Substitutions in a minibinder against enterobactin synthase component D

The target is enterobactin synthase component D from Paracoccus.

Target sequence: MHQTQTDLMAFAARDAPLPPGAALAFTRVGGDPGFDLPEAIRRCAPRRQATFASGRKAARDALRKAGHRGDPIPGIAEDGLPDWPAGWLGSISHSDEIAAALVAPIGGVRLLGLDVERIVTAEVALQIAPDVMPERPLGQPPELEVTRAFSAKEALYKALYPLTRQFREFSAAHVDWSGGGPDRVTLSLTEDWGADWPTGTTFDAAQRVAAGHVITILWR

Starting binder sequence: DLKEKVREQLEEAYKRGKKDITFKEFMEEIEEYSKENPGDFGGSNGKIVFRKDIFLLFKKIKEEEK

All structures and outcomes here are computed predictions, unverified by measurement.

1. Problem: With the starting binder as the parent, is R51K, in helix 3, bad news for binding? Solution: Yes, predicted binding suffers. Like arginine, lysine forms a salt bridge with target E154, hydrogen-bonds to the R168 backbone and lies against Y157, F167 and F170, but it misses the hydrogen bond to the K153 backbone. Charge alone seems insufficient: arginine's broad, flat guanidinium group may fit this aromatic pocket better.

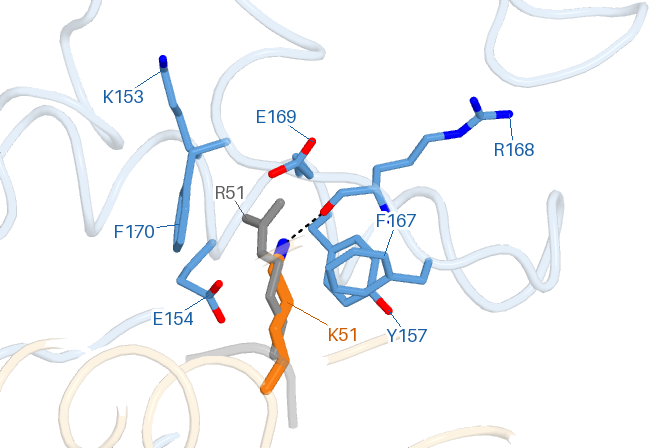
R51K, with the old side chain gray, the new one orange, and target residues including K153, E154 and Y157 blue. Each close-up shows one of several predicted models, with close polar atoms joined by dashes; the discussion ignores those that don't recur across predictions.

2. Problem: Does K59M, in helix 3, leave affinity intact? Solution: No, predicted affinity drops. Lysine pairs with target D131, hydrogen-bonds to the Q127 backbone and rests on I128. Methionine lies against Q127 and I128 but makes neither polar interaction, which probably explains the loss.

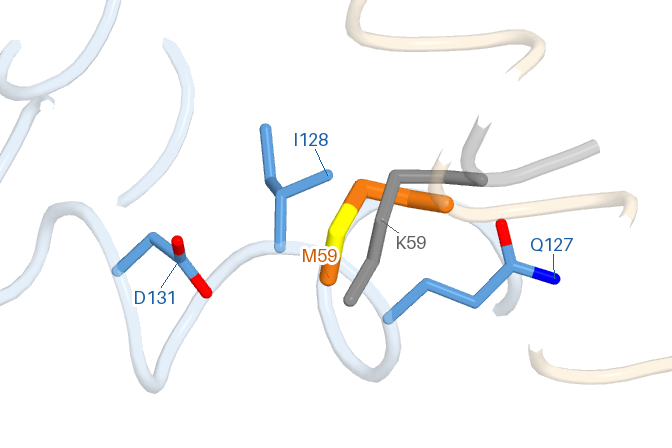
K59M beside target Q127, I128 and D131.

3. Problem: Is binding preserved, improved or reduced following N45E/I48E/F55L? Solution: Greatly reduced, in the model. In the binder's loop, E45 gains salt bridges to target R48 and R56, while binder position 48 trades target Y161 for L81 and K158. In helix 3, the smaller L55 keeps target F150 and F170 but loses I128 and D131, and binder L56 also leaves F150. Lost hydrophobic packing may outweigh the new charge pairs, though no single substitution can be blamed.

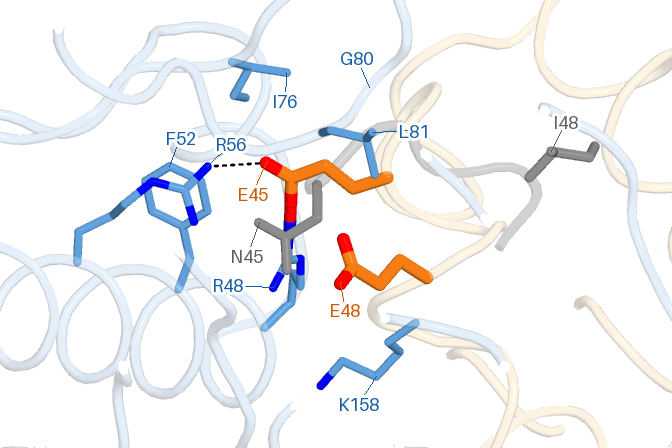
N45E/I48E among target residues including R48, R56, L81 and K158.

4. Problem: What does K52L, in helix 3, do to affinity? Solution: It is predicted to lower it sharply. Lysine forms salt bridges with target D115 and E117 and a hydrogen bond to the V116 backbone. Leucine offers only nonpolar contact with target I128 and F150, and the binder shifts, its F23 and R51 coming off target F167. This acidic patch appears to need a positive partner.

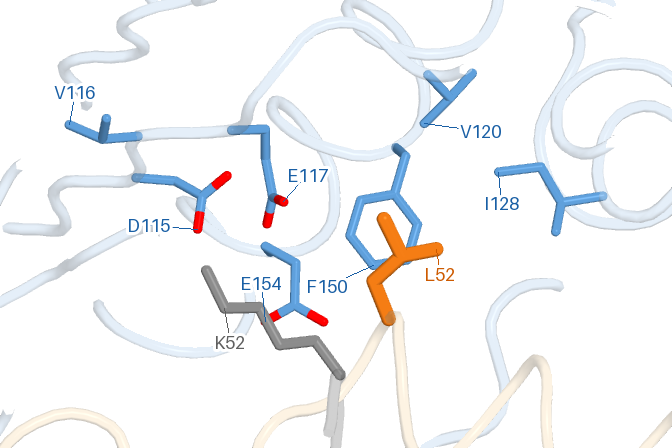
K52L with target D115, E117, I128, F150 and their neighbours.

5. Problem: Is E63L, near the end of helix 3, likely to hurt the interaction? Solution: Yes, it is expected to hurt. Leucine keeps glutamate's contact with target Q127 and adds E123, while binder S44 gains a hydrogen bond to the target's E78 backbone. These gains do not explain the decline.

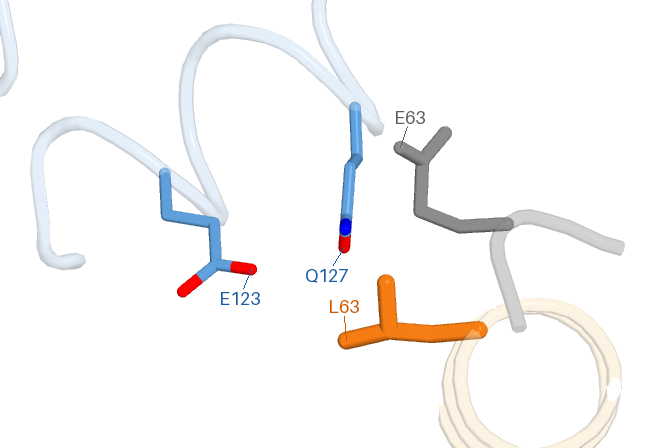
E63L beside target E123 and Q127.

6. Problem: Would the binder bind better or worse after M27Y/G46Y/E63H? Solution: Neither; predicted binding is similar. Y27 in helix 2 still meets target F167, H63 still meets target Q127, and loop position 46 stays clear of the interface. Binder N45 gains hydrogen bonds to the backbone of target D79 and G80, while binder R51 loses its bond to K153. These changes may offset each other or matter little. The parent stays.

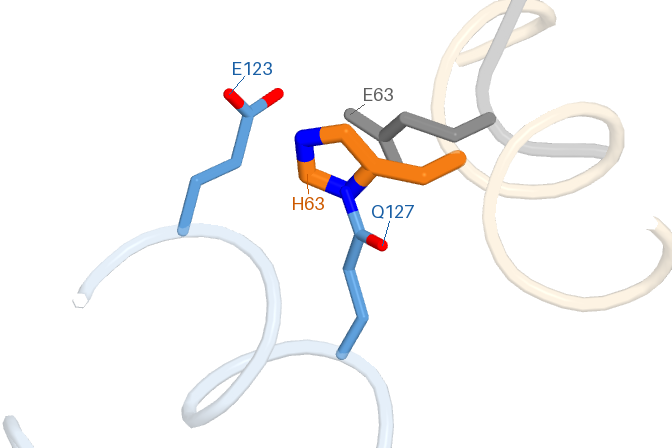
E63H beside target E123 and Q127.

7. Problem: Is I48V, in the loop before helix 3, bad news for binding? Solution: No, good news: predicted binding rises. Valine, one carbon smaller, keeps isoleucine's contact with target Y161 and adds L81. Binder N45 gains hydrogen bonds to the backbone of target D79 and G80, although binder R51 loses its bond to K153. The smaller hydrophobic side chain may let the loop settle more snugly. This candidate becomes the parent.

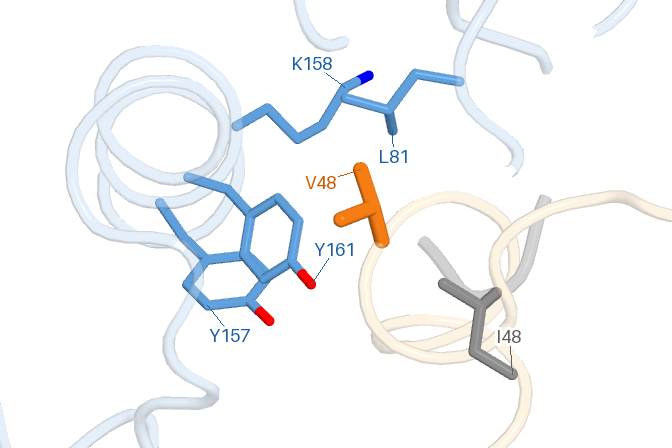
I48V, with the old binder laid onto the new pose, near target L81, Y157, K158 and Y161.

8. Problem: Does F23V/S44N/K60S leave affinity intact? Solution: No, modelled affinity falls steeply. In helix 2, F23 lies against target F167 and F170, whereas valine only grazes D131. Loop position 44 loses its hydrogen bond to target R48, and neighbouring N45 pulls away from target G80 and L81. Position 60, in helix 3, gives up only a faint contact with target Q127. The aromatic and loop losses are plausible causes, but cannot be separated.

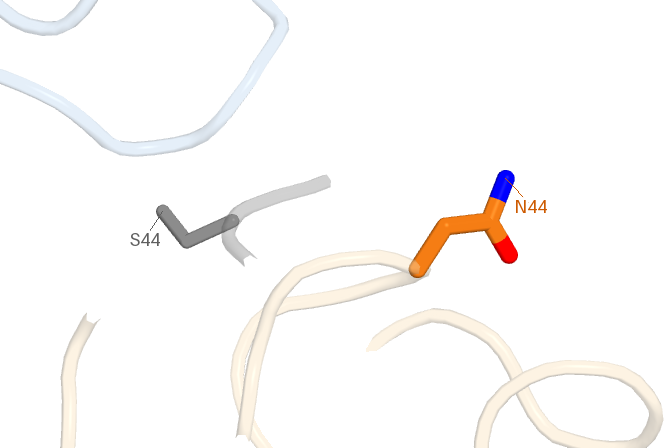
S44N, with the old binder laid onto the new pose and no target residue close enough to draw.

9. Problem: Is binding preserved, improved or reduced following K5I/G39E/E65L? Solution: Improved, by prediction. Positions 5, in helix 1, and 65, in helix 3, have no lasting contact with the target before or after. In the loop, G39 brushes target C44, and glutamate brushes R43 too. Binder V48 gains contact with target K158, while binder E63 loosens from Q127. These small changes neither clearly explain the gain nor single out a substitution. All three pass into the new parent.

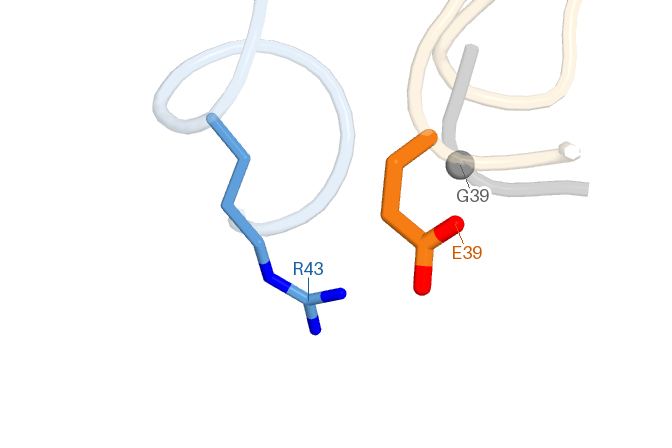
G39E near target R43.

10. Problem: What does R51Y do to affinity? Solution: It lowers the computed affinity. Tyrosine keeps the contacts with target Y157, F167 and F170 and the hydrogen bond to the R168 backbone, but cannot form the E154 salt bridge. Binder K24 loses its backbone hydrogen bond to target E169, and binder K47 and V48 leave target F167 and K158, respectively. Filling the pocket without the charge seems inadequate.

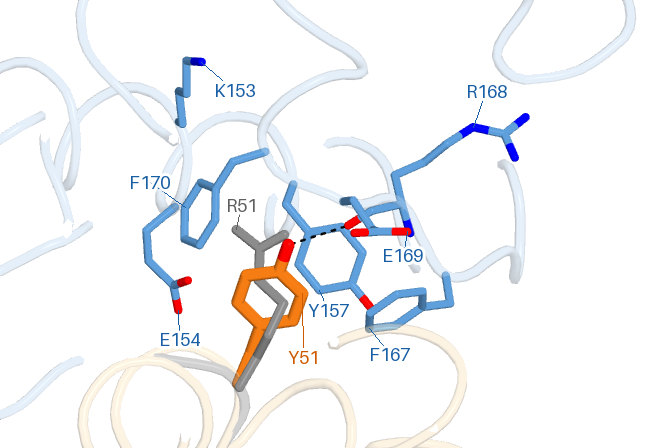
R51Y among target residues including E154, Y157, F167 and R168.

11. Problem: Is R51F likely to hurt the interaction? Solution: Yes, the model suggests so. Phenylalanine retains the aromatic neighbours but lacks both arginine's salt bridge to target E154 and its hydrogen bond to R168. Binder K24, K47 and V48 suffer the same losses as with tyrosine. A ring apparently does only part of arginine's job.

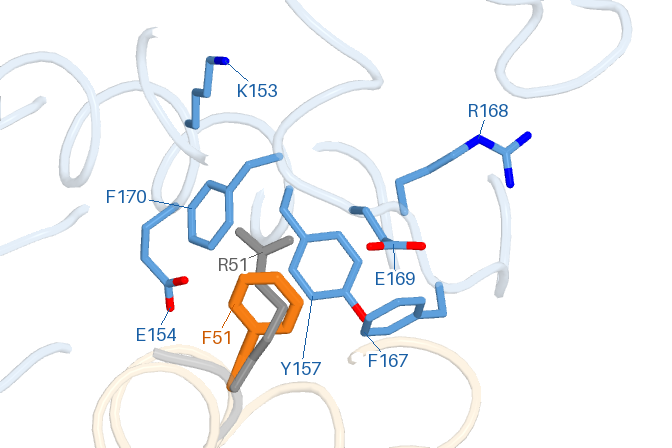
R51F among target residues including E154, Y157, F167 and F170.

12. Problem: Would the binder bind better or worse after F50I, in helix 3? Solution: Much worse, according to the prediction. Phenylalanine rests against target R48, which isoleucine scarcely reaches. Hydrogen bonds from binder K24, S44 and N45 to target E169, R48 and D79, respectively, also disappear, although binder R51 regains its bond to K153. Aromatic rings pair well with arginine, and this one may also steady the adjacent binder loop.

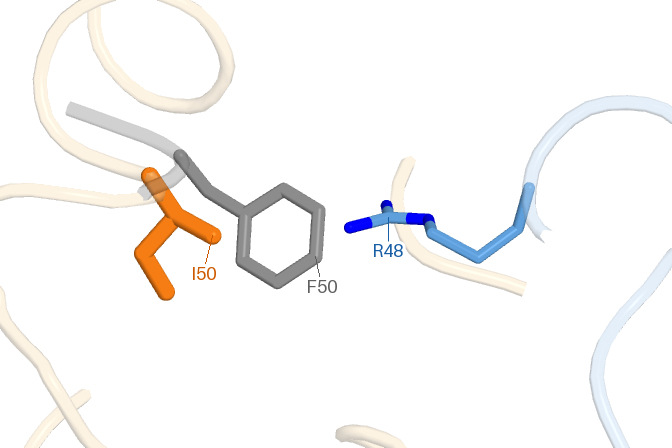
F50I beside target R48.

13. Problem: Is Q9R, in helix 1, bad news for binding? Solution: No, the predicted effect is neutral. Neither glutamine nor arginine engages the target consistently, so the added charge presumably has little to act on. The parent is kept.

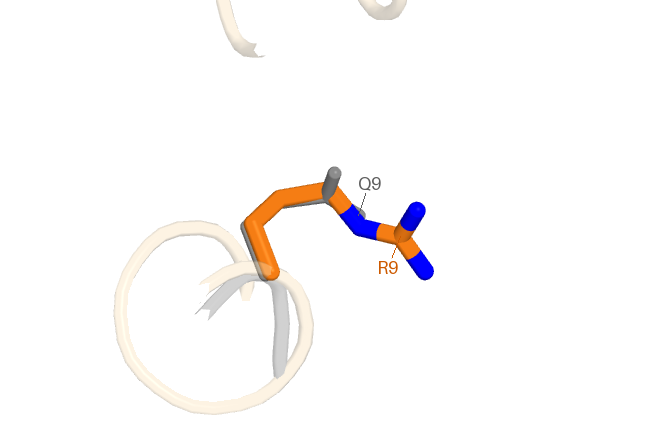
Q9R, with no target residue close enough to draw.

14. Problem: Does R51P leave affinity intact? Solution: No, predicted affinity plunges. Proline still touches target Y157 and F167 but loses F170, the E154 salt bridge and the R168 hydrogen bond. Binder K24 and N45 also lose hydrogen bonds to the target. Besides being short and uncharged, proline constrains the backbone and may disturb this end of helix 3.

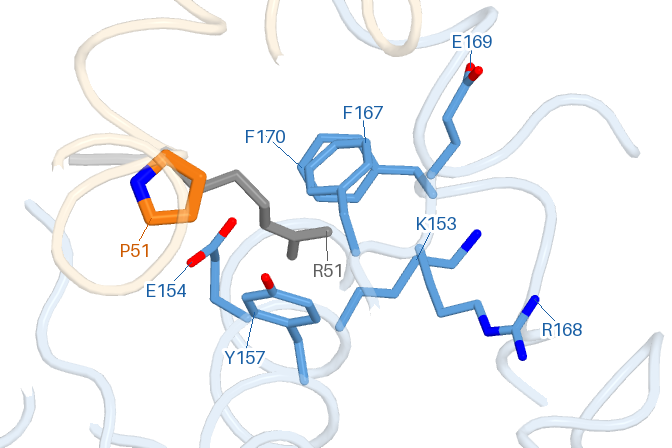
R51P among target residues including E154, Y157, F167 and F170.

15. Problem: Is binding preserved, improved or reduced following G43A/S44N/E63R? Solution: Reduced, in the model. In the loop, A43 adds a glancing contact with target A40, and N44 exchanges serine's hydrogen bond to target R48 for faint contacts with I41, F52, I76 and G80. Binder position 63 only skims target Q127 either way. The missing hydrogen bond may matter, but this candidate does not isolate it.

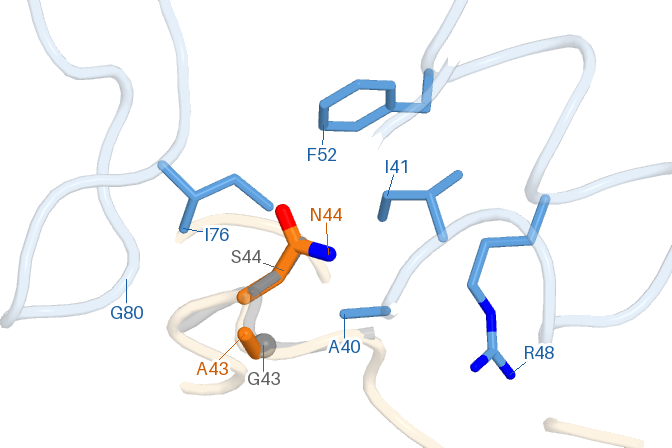
G43A/S44N near target A40, I41, R48, F52, I76 and G80.

16. Problem: What does R51V/K59H/K60Q, all in helix 3, do to affinity? Solution: It greatly lowers the predicted affinity. Of arginine's target partners, valine keeps only Y157. H59 stays on target I128 but replaces the D131 salt bridge with a hydrogen bond, and binder position 60 remains marginal. Binder K47 and V48 also lose contacts. Removing both charge pairs probably contributes, though each substitution's share is unknown.

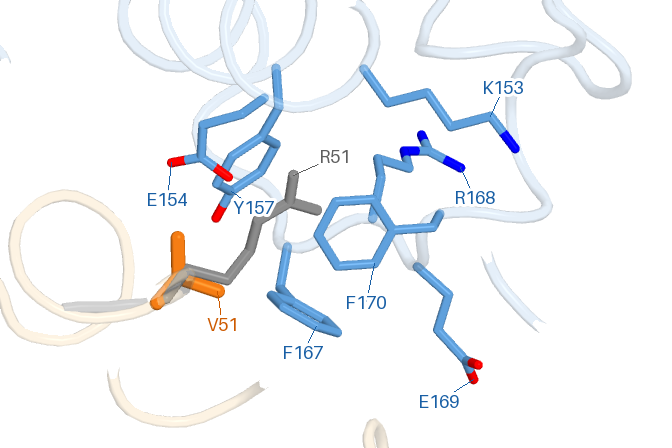
R51V among target residues including E154, Y157, F167 and F170.

The best design is candidate 9, which carries K5I/G39E/I48V/E65L relative to the starting binder and is predicted to bind far better than it.

Final binder sequence: DLKEIVREQLEEAYKRGKKDITFKEFMEEIEEYSKENPEDFGGSNGKVVFRKDIFLLFKKIKEELK

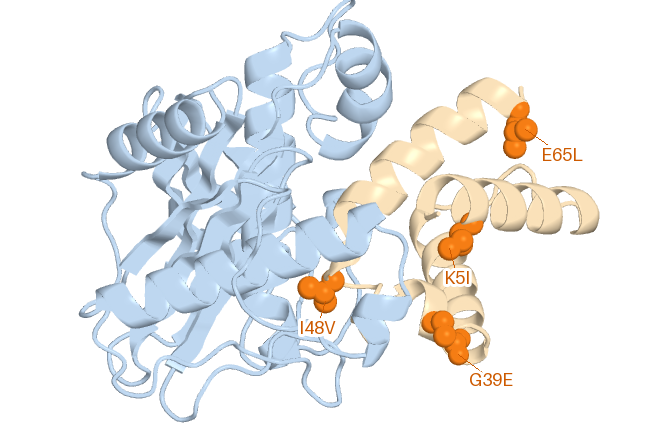
The whole final complex, with the target pale blue, the binder pale orange and side chains that differ from the start as orange spheres.

What does this target want from a binder? The predictions favor a helix 3 that combines positive charges with hydrophobic bulk. Position 51 prefers arginine, which pairs with target E154 amid aromatic side chains. Lysine suits position 52, facing target D115 and E117, and position 59, facing D131. Binder F55 and L56 cover target I128 and F150, while the ring of binder F50 lies against target R48.

Beside that helix, the modelled interface uses binder F23, K24 and M27 against the target's F167 to F170 stretch. In the binder's loop, valine is favored over isoleucine at 48, and S44 and N45 supply hydrogen bonds. Support for keeping binder F23, S44, N45 and F55 is less direct, because they change only in combinations, and K5I/G39E/E65L is favored only as a set.

The predictions argue against removing the charge at binder position 51, 52 or 59, replacing R51 even with lysine and especially with proline, trading F50 for isoleucine, or placing leucine at 63.